# Fitting a nanobody to a Flavobacterium membrane-binding protein

The most distinctive residue of this site had no side chain at all: a loop glycine, its backbone exposed beside strands rich in aromatic and aliphatic residues. The target was a membrane-binding protein from Flavobacterium, and the binder was a nanobody. All structures and binding outcomes here were predicted by a model rather than measured.

Target sequence: MRNFLMIAVLMVTGLSFGQSKTPQLEEVNGMVKATYFYENGAVEQVGFFKNGLLEGKWVSYNADGSKQAIAEYENGKKVGKWFFWNNTSLNEVDYTENRIAMTKSWKSEAIANKN

Starting nanobody: EVQLVESGGGVVQPGGSLRLSCAASGFTFDRYVIYWYRQAAGIERELIAAIIFGEFTYYVDSVKGRFTISRDNSENTMYLQMNSLRAEDTGLYYCARLNFSYRLLGKGDGDRYSWGQGTLVTVSS

Structure prediction before any mutation:
Amino acid sequence: MRNFLMIAVLMVTGLSFGQSKTPQLEEVNGMVKATYFYENGAVEQVGFFKNGLLEGKWVSYNADGSKQAIAEYENGKKVGKWFFWNNTSLNEVDYTENRIAMTKSWKSEAIANKN
Amino acid sequence: EVQLVESGGGVVQPGGSLRLSCAASGFTFDRYVIYWYRQAAGIERELIAAIIFGEFTYYVDSVKGRFTISRDNSENTMYLQMNSLRAEDTGLYYCARLNFSYRLLGKGDGDRYSWGQGTLVTVSS
Repeated sequence: MRNFLMIAVLMVTGLSFGQSKTPQLEEVNGMVKATYFYENGAVEQVGFFKNGLLEGKWVSYNADGSKQAIAEYENGKKVGKWFFWNNTSLNEVDYTENRIAMTKSWKSEAIANKN
Repeated sequence: EVQLVESGGGVVQPGGSLRLSCAASGFTFDRYVIYWYRQAAGIERELIAAIIFGEFTYYVDSVKGRFTISRDNSENTMYLQMNSLRAEDTGLYYCARLNFSYRLLGKGDGDRYSWGQGTLVTVSS
């Protein structure tokens, strides 16, 4: 990782940089909204912290903007239904206080039928 | 390898001050959520403070106004300045990193905490 080389090139060329250094943070209704970006500026993930802990719905995206995962947190613990997309399936994991209560898998044909 | 090492604990009288240190290796603080927890004897660890990506801080009501998080990026060290200490502040103090830095996805314990070993704070006459 050569941050000096990247900085020097950027300073010489004067190019605008889609910086993926730290997430964008914003206070919203007593929570901190965090938005993470890929180097190309596309949204990588977004969600909230409440009282310093992961809270509410968190969504991650592939670089092309399609959903990668949906998660839910309460007081920093995994809760509710979590969804993970890959090329051939959608996986659901149901959490109770960080513990897996159930898993379910949907094949690509099932995903297409839900279109 | 991610490591967190707390130091700066000791014995102090009520009303006194201590500064705890959390030295990190294997990561930088401004890309993670870092917590301070404390554990009194016979009680579960309790969250007392957090710093979110080096920017936003949170303190529980019992320490707000008395405890302050600061950091020294040149030494990759976070501090907890504890003022106006009380007997109920006695306990083992841990810093912790939320391993969930920039990813929601992971198998196993990827969104669990990395813990230090703790540093003991005793507030007594």

Numbering is sequential along each chain and follows no antibody scheme. At the start, binder Y35 hydrogen-bonded to the backbone of that glycine, target G52, while binder L47 and Y58 met its neighbours. CDR2 covered a patch around target L25, V32 and F49, and CDR3 reached toward target L54, A69 and F84. Each variant was compared with the current lead, initially this starting design.

## 1. R31E/G110D

R31E/G110D was predicted to be beneficial and became the current lead. In CDR1, binder R31 had rested against target K21, whereas E31 only grazed it. Binder position 110 made no lasting contact either way. Removing a positive charge beside a lysine may have helped, but this pair alone could not separate the two effects.

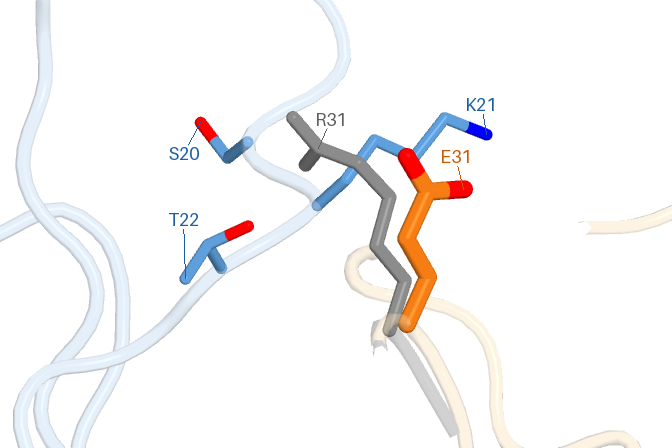
R31E beside target S20, K21 and T22, with the old side chain in gray, the new one in orange and target residues in blue. Dashes in these pictures mark polar contacts in a single prediction; the text follows the consensus of the predictions, so the two can differ.

## 2. Y58L/L105I

With Y58L/L105I, the nanobody was expected to be a much weaker binder, and the current lead stayed. Binder Y58 in CDR2 had lain against target N51, while binder L105 in CDR3 had only brushed target F84. The model could not place the variant reliably. Losing the flat tyrosine ring was a plausible cause, although neither substitution was isolated.

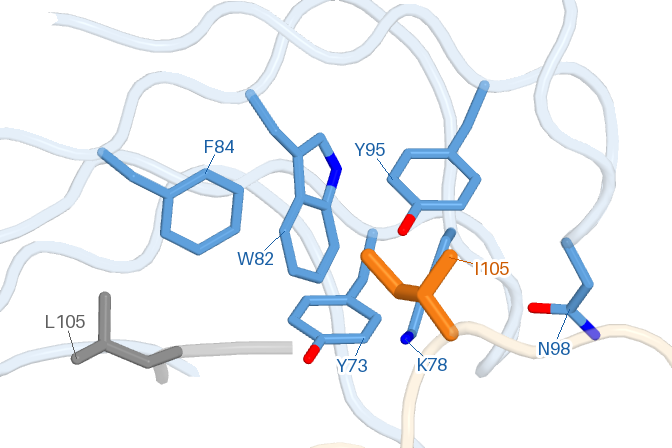
L105I near target W82, F84 and Y95, with the variant laid onto the earlier design's pose.

## 3. E31R

E31R was predicted to be harmful and was not kept. The restored arginine lay against target T22, replacing the glutamate's faint contact with target K21. The pose shifted, bringing binder L98 onto target F49 and giving binder K107 a backbone hydrogen bond to target K78. Those gains did not explain the result, but the single substitution showed that the model preferred glutamate in this background.

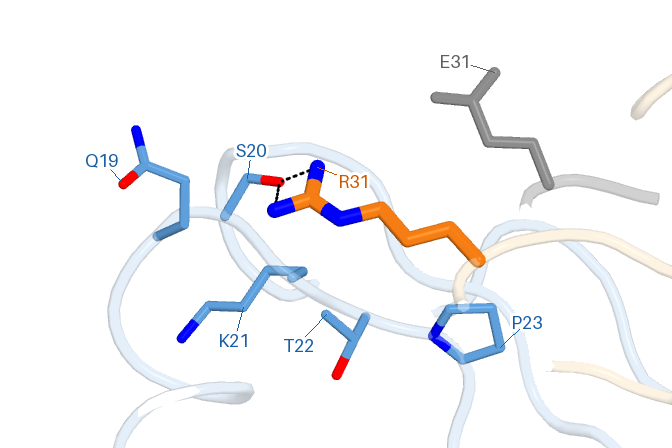
E31R alongside the target stretch from Q19 to P23.

## 4. Y35Q/Y102L

Y35Q/Y102L was predicted to be neutral, leaving the current lead in place. Binder Q35 kept the hydrogen bond to the target G52 backbone but gave up the ring's packing against target G52 and L53. Binder Y102 had touched target Q19 and Y36; the leucine instead met target W58, V59 and S60 and made a backbone hydrogen bond to target Q45. In the shifted pose, binder L105 gained target W82 and binder I52 lost target G52. The gains and losses may have cancelled.

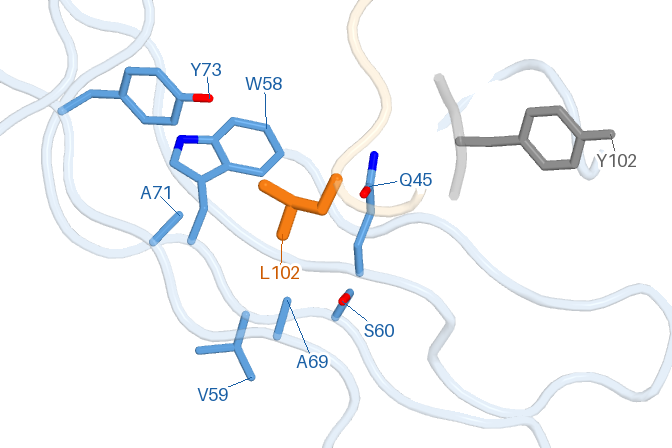
Y102L near target Q45, W58, V59 and S60, with the old binder laid onto the new pose.

## 5. Y58I/R112S

Y58I/R112S made the nanobody far less likely to bind, by the model, and was dropped. No dependable complex emerged. Binder R112 had lacked a stable target contact, whereas binder Y58 had leaned on target N51. Suspicion therefore fell on the branched isoleucine, though an indirect effect through CDR3 remained possible.

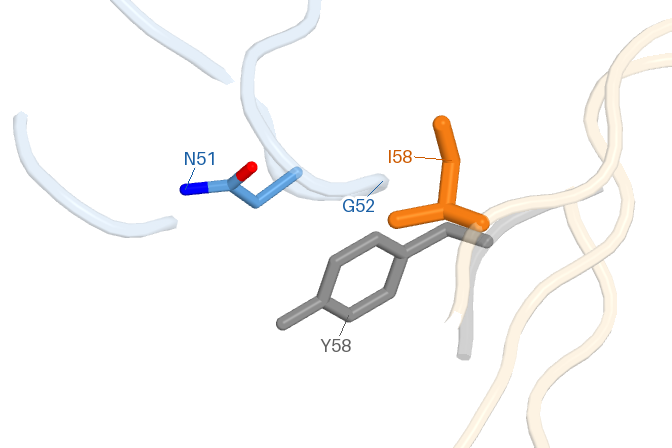
Y58I next to target N51 and G52.

## 6. Y58N

On its own, Y58N was predicted to be strongly deleterious, so the current lead kept its tyrosine. This one change at the contact with target N51 left the whole binding arrangement uncertain. Asparagine retained hydrogen-bonding ability but lacked the ring's reach and surface, suggesting that polarity alone was not enough here.

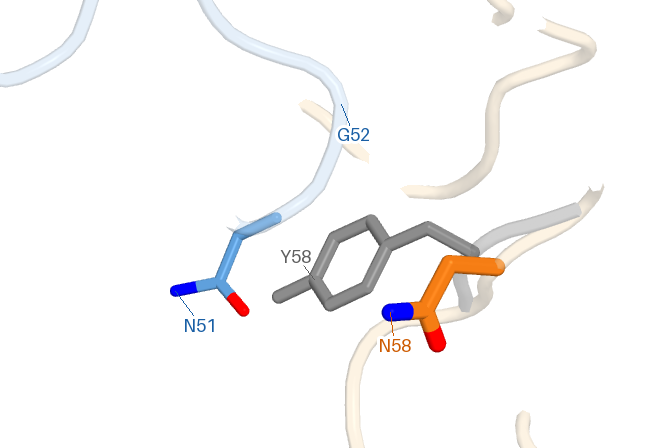
Y58N by target N51 and G52, with the variant laid onto the earlier design's pose.

## 7. Y32H/Y35R

The Y32H/Y35R variant was expected to be a far weaker binder and was set aside. Binder Y32 had made no persistent contact, while binder Y35 had hydrogen-bonded to target G52 and covered target L53. The model found no convincing placement afterward. Arginine could also donate hydrogen bonds, but its length and charge may have suited this loop poorly. A contribution from the histidine could not be excluded.

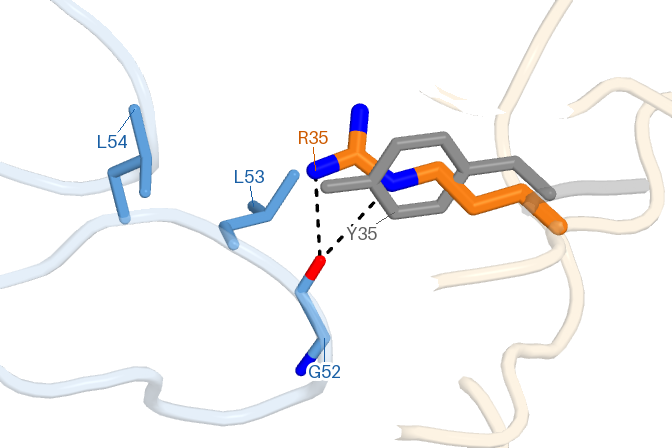
Y35R beside target G52, L53 and L54.

## 8. Y58T

Y58T was predicted to be harmful and was not carried forward. Binder T58 still touched target N51, as the tyrosine had, so merely reaching that residue was apparently insufficient. A broad ring probably fitted the loop better. The contacts did not explain why threonine cost less than asparagine.

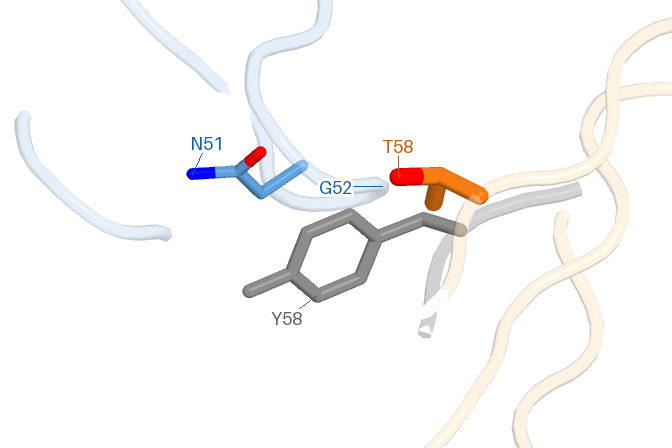
Y58T with target N51 and G52.

## 9. L104I/L105I

After L104I/L105I, the model rated the nanobody less likely to bind, and both leucines stayed. Binder L104 and L105 had only skimmed target Q45 and F84, respectively. Binder I104 met target W58 and formed a backbone hydrogen bond to target Y73, while binder I105 settled among target A69, A71, W82 and F84. These richer contacts did not account for the decline. Adjacent beta-branched residues may have strained CDR3.

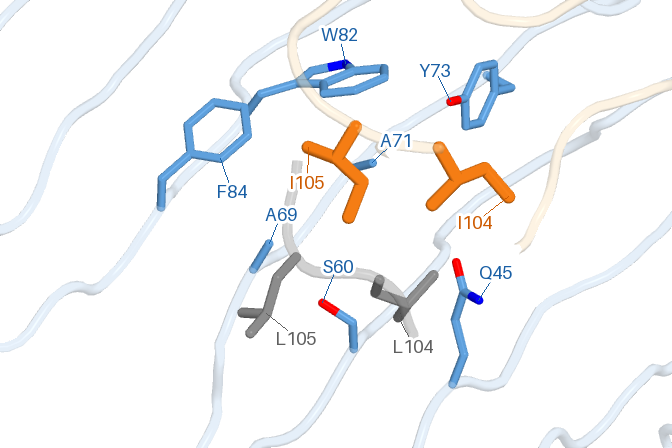
L104I and L105I among target Q45, A69, A71, Y73, W82 and F84, with the old binder laid onto the new pose.

## 10. F100L/L104R

F100L/L104R was predicted to be very harmful and was discarded. Binder F100 had nestled against target L54 and W58, a hydrophobic surface well suited to a phenyl ring, and binder L104 had lightly touched target Q45. The variant had no trustworthy pose. Loss of the ring, a new charge near nonpolar surface, or both could have been responsible.

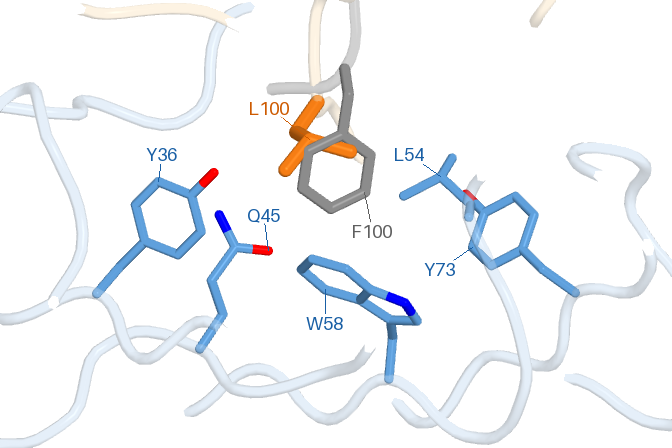
F100L surrounded by target Y36, Q45, L54, W58 and Y73.

## 11. D30R

D30R was expected to give a stronger binder, and it joined R31E/G110D in the current lead. Binder D30 had made no regular target contact, and the arginine only just reached target T22. So faint a contact explained little. Reversing the charge next to binder E31 may have altered the shape or electrostatics of CDR1.

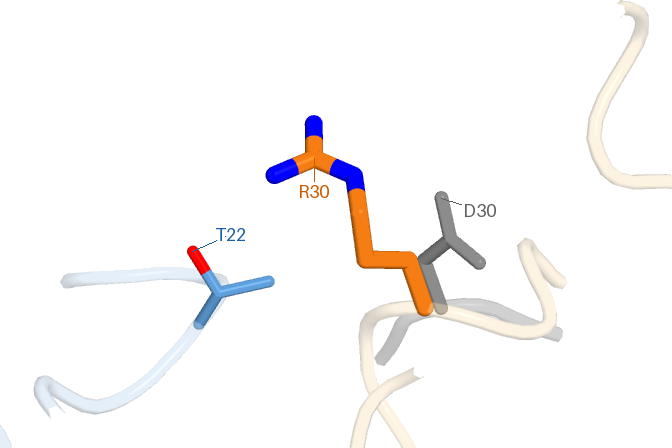
D30R near target T22.

## 12. L98T/D111N

L98T/D111N was predicted to be deleterious, and the current lead was unchanged. Binder L98 had sat against target L54, a contact the smaller, more polar threonine lost. Binder N111 still touched target K78 and gained a hydrogen bond to target N98, but the aspartate's salt bridge to the lysine was gone. Binder E31 also left target K21 and T22, and binder L105 left target S60. Either the lost hydrophobic contact or the lost charge pair could have mattered.

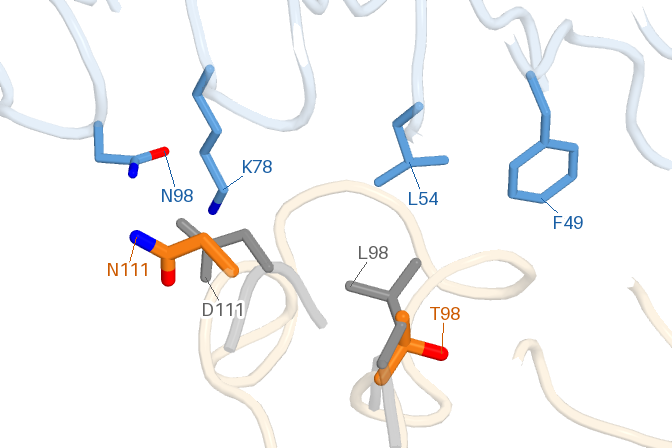
L98T and D111N with target F49, L54, K78 and N98.

## 13. E31R/L105P

E31R/L105P made binding more likely, by the model, and this variant became the current lead. Binder E31 had rested on target K21 and T22; the arginine hydrogen-bonded to the target K21 backbone and formed a salt bridge with target E44. Binder L105 had contacted target Q45, W58, V59, S60 and A71, whereas the proline sat on the aliphatic pair of target V93 and I100.

The pose shifted as well. Binder L98 gained target F49, and binder F100 and Y102 engaged target Q45. Binder I52, F53 and Y102 lost target V32, F49 and Y36, respectively. Since E31R alone had been unfavorable in an earlier background, its effect probably depended on context. Proline may have reshaped CDR3 to allow the new fit, but neither substitution could take sole credit.

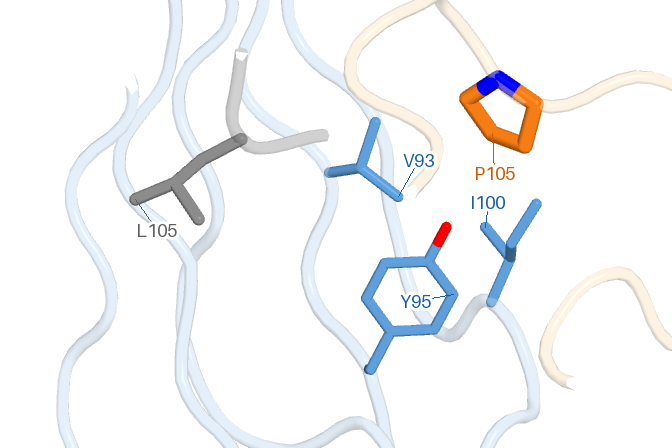
L105P near target V93, Y95 and I100, with the old binder laid onto the new pose.

## 14. R30N/S101V

R30N/S101V was expected to yield a much weaker binder and was not adopted. Binder R30 had grazed target K21 and T22, while the asparagine held no contact. Binder S101 had brushed target W82 and F84; the valine instead lay against target L54 and W58, with a backbone hydrogen bond to target Y73. Binder Y102 lost its packing against target Q45. Valine may have rearranged CDR3 by competing for the surface used by binder F100, though the CDR1 change could also have contributed.

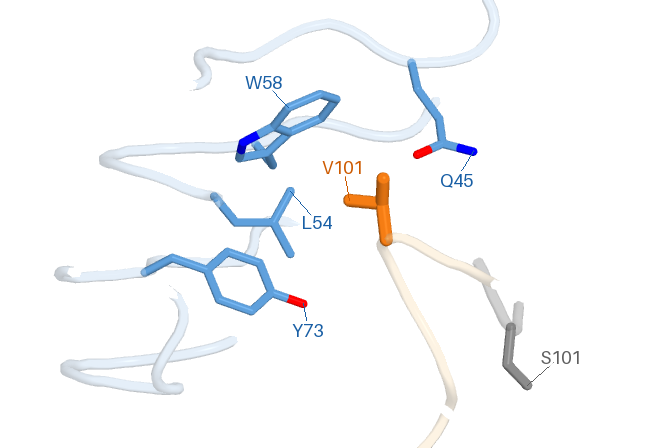
S101V near target Q45, L54, W58 and Y73, with the old binder laid onto the new pose.

## 15. Y102N

Y102N left the nanobody less likely to bind, according to the model, so tyrosine was retained. It had hydrogen-bonded to target Q45 and spread across target Q45, S60, Q68 and A69. Asparagine touched and hydrogen-bonded to target Q68 only, and binder R31 lost its bond to the target K21 backbone. The short amide apparently could not span the same surface.

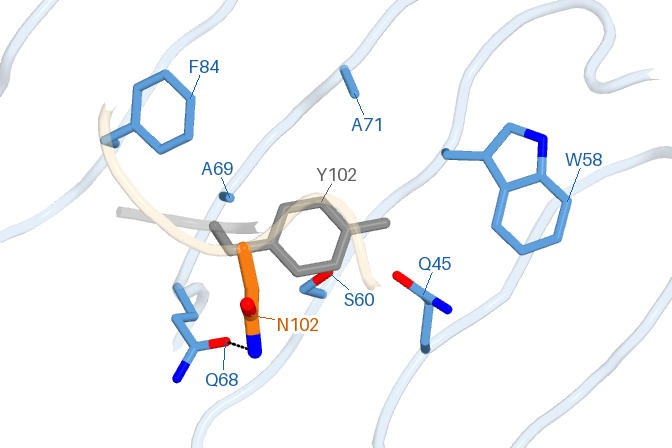
Y102N facing target Q45, S60, Q68 and A69.

## 16. Y35F

Y35F was predicted to be severely deleterious and was rejected. It removed only the hydroxyl through which binder Y35 had bonded to the target G52 backbone, yet the model no longer settled on a pose. A ring able to cover target G52 and L53 was evidently insufficient. Glutamine had preserved that bond in a neutral variant, which also pointed to a need for a well-placed polar group.

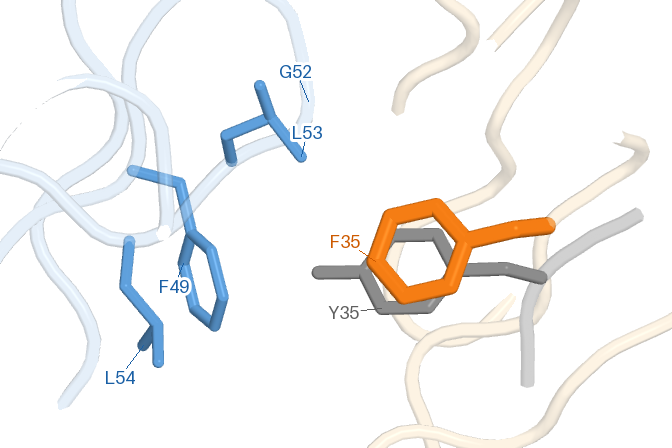
Y35F beside target F49, G52, L53 and L54.

## The best design and what this target wants

Variant 13 was the best overall and was expected to be a far stronger binder than the start. It carried D30R/L105P/G110D, with position 31 back at its original arginine.

Final nanobody: EVQLVESGGGVVQPGGSLRLSCAASGFTFRRYVIYWYRQAAGIERELIAAIIFGEFTYYVDSVKGRFTISRDNSENTMYLQMNSLRAEDTGLYYCARLNFSYRLPGKGDDDRYSWGQGTLVTVSS

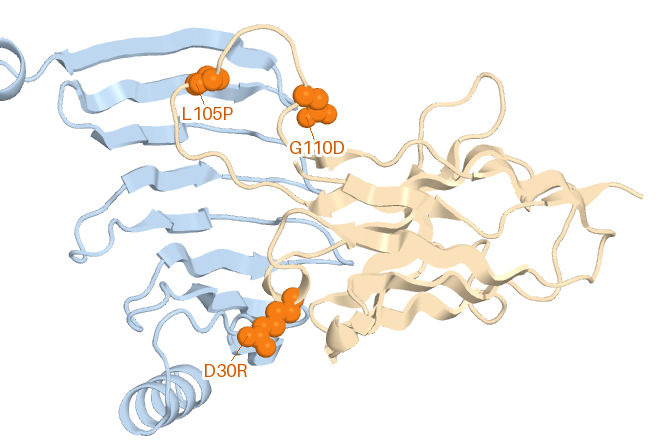
The whole final complex, with the target in pale blue, the binder in pale orange and side chains that differ from the start as orange spheres.

Most clearly, the predictions favored two binder tyrosines at the target's glycine loop: Y35, bonding to the backbone of target G52, and Y58, lying against target N51. Nearby, binder V33, L47, I52, F53 and F56 covered hydrophobic surface including target L25, F49 and L53, although those binder positions were never varied.

In CDR3, the model favored Y102 for its reach across target Q45 and Q68. Less directly, paired substitutions supported hydrophobic binder L98 and aromatic F100 around target L54, a small serine at binder 101, binder P105 against target V93 and I100, and acidic binder D111 opposite target K78. In CDR1, arginine was preferred over aspartate at position 30, while the preference at 31 appeared to depend on the pose.

The predictions argued against removing the hydroxyl of binder Y35, shrinking binder Y58 or putting asparagine at binder 102. They also warned against judging a substitution by its new contacts alone, since several variants gained contacts and were still expected to bind more weakly.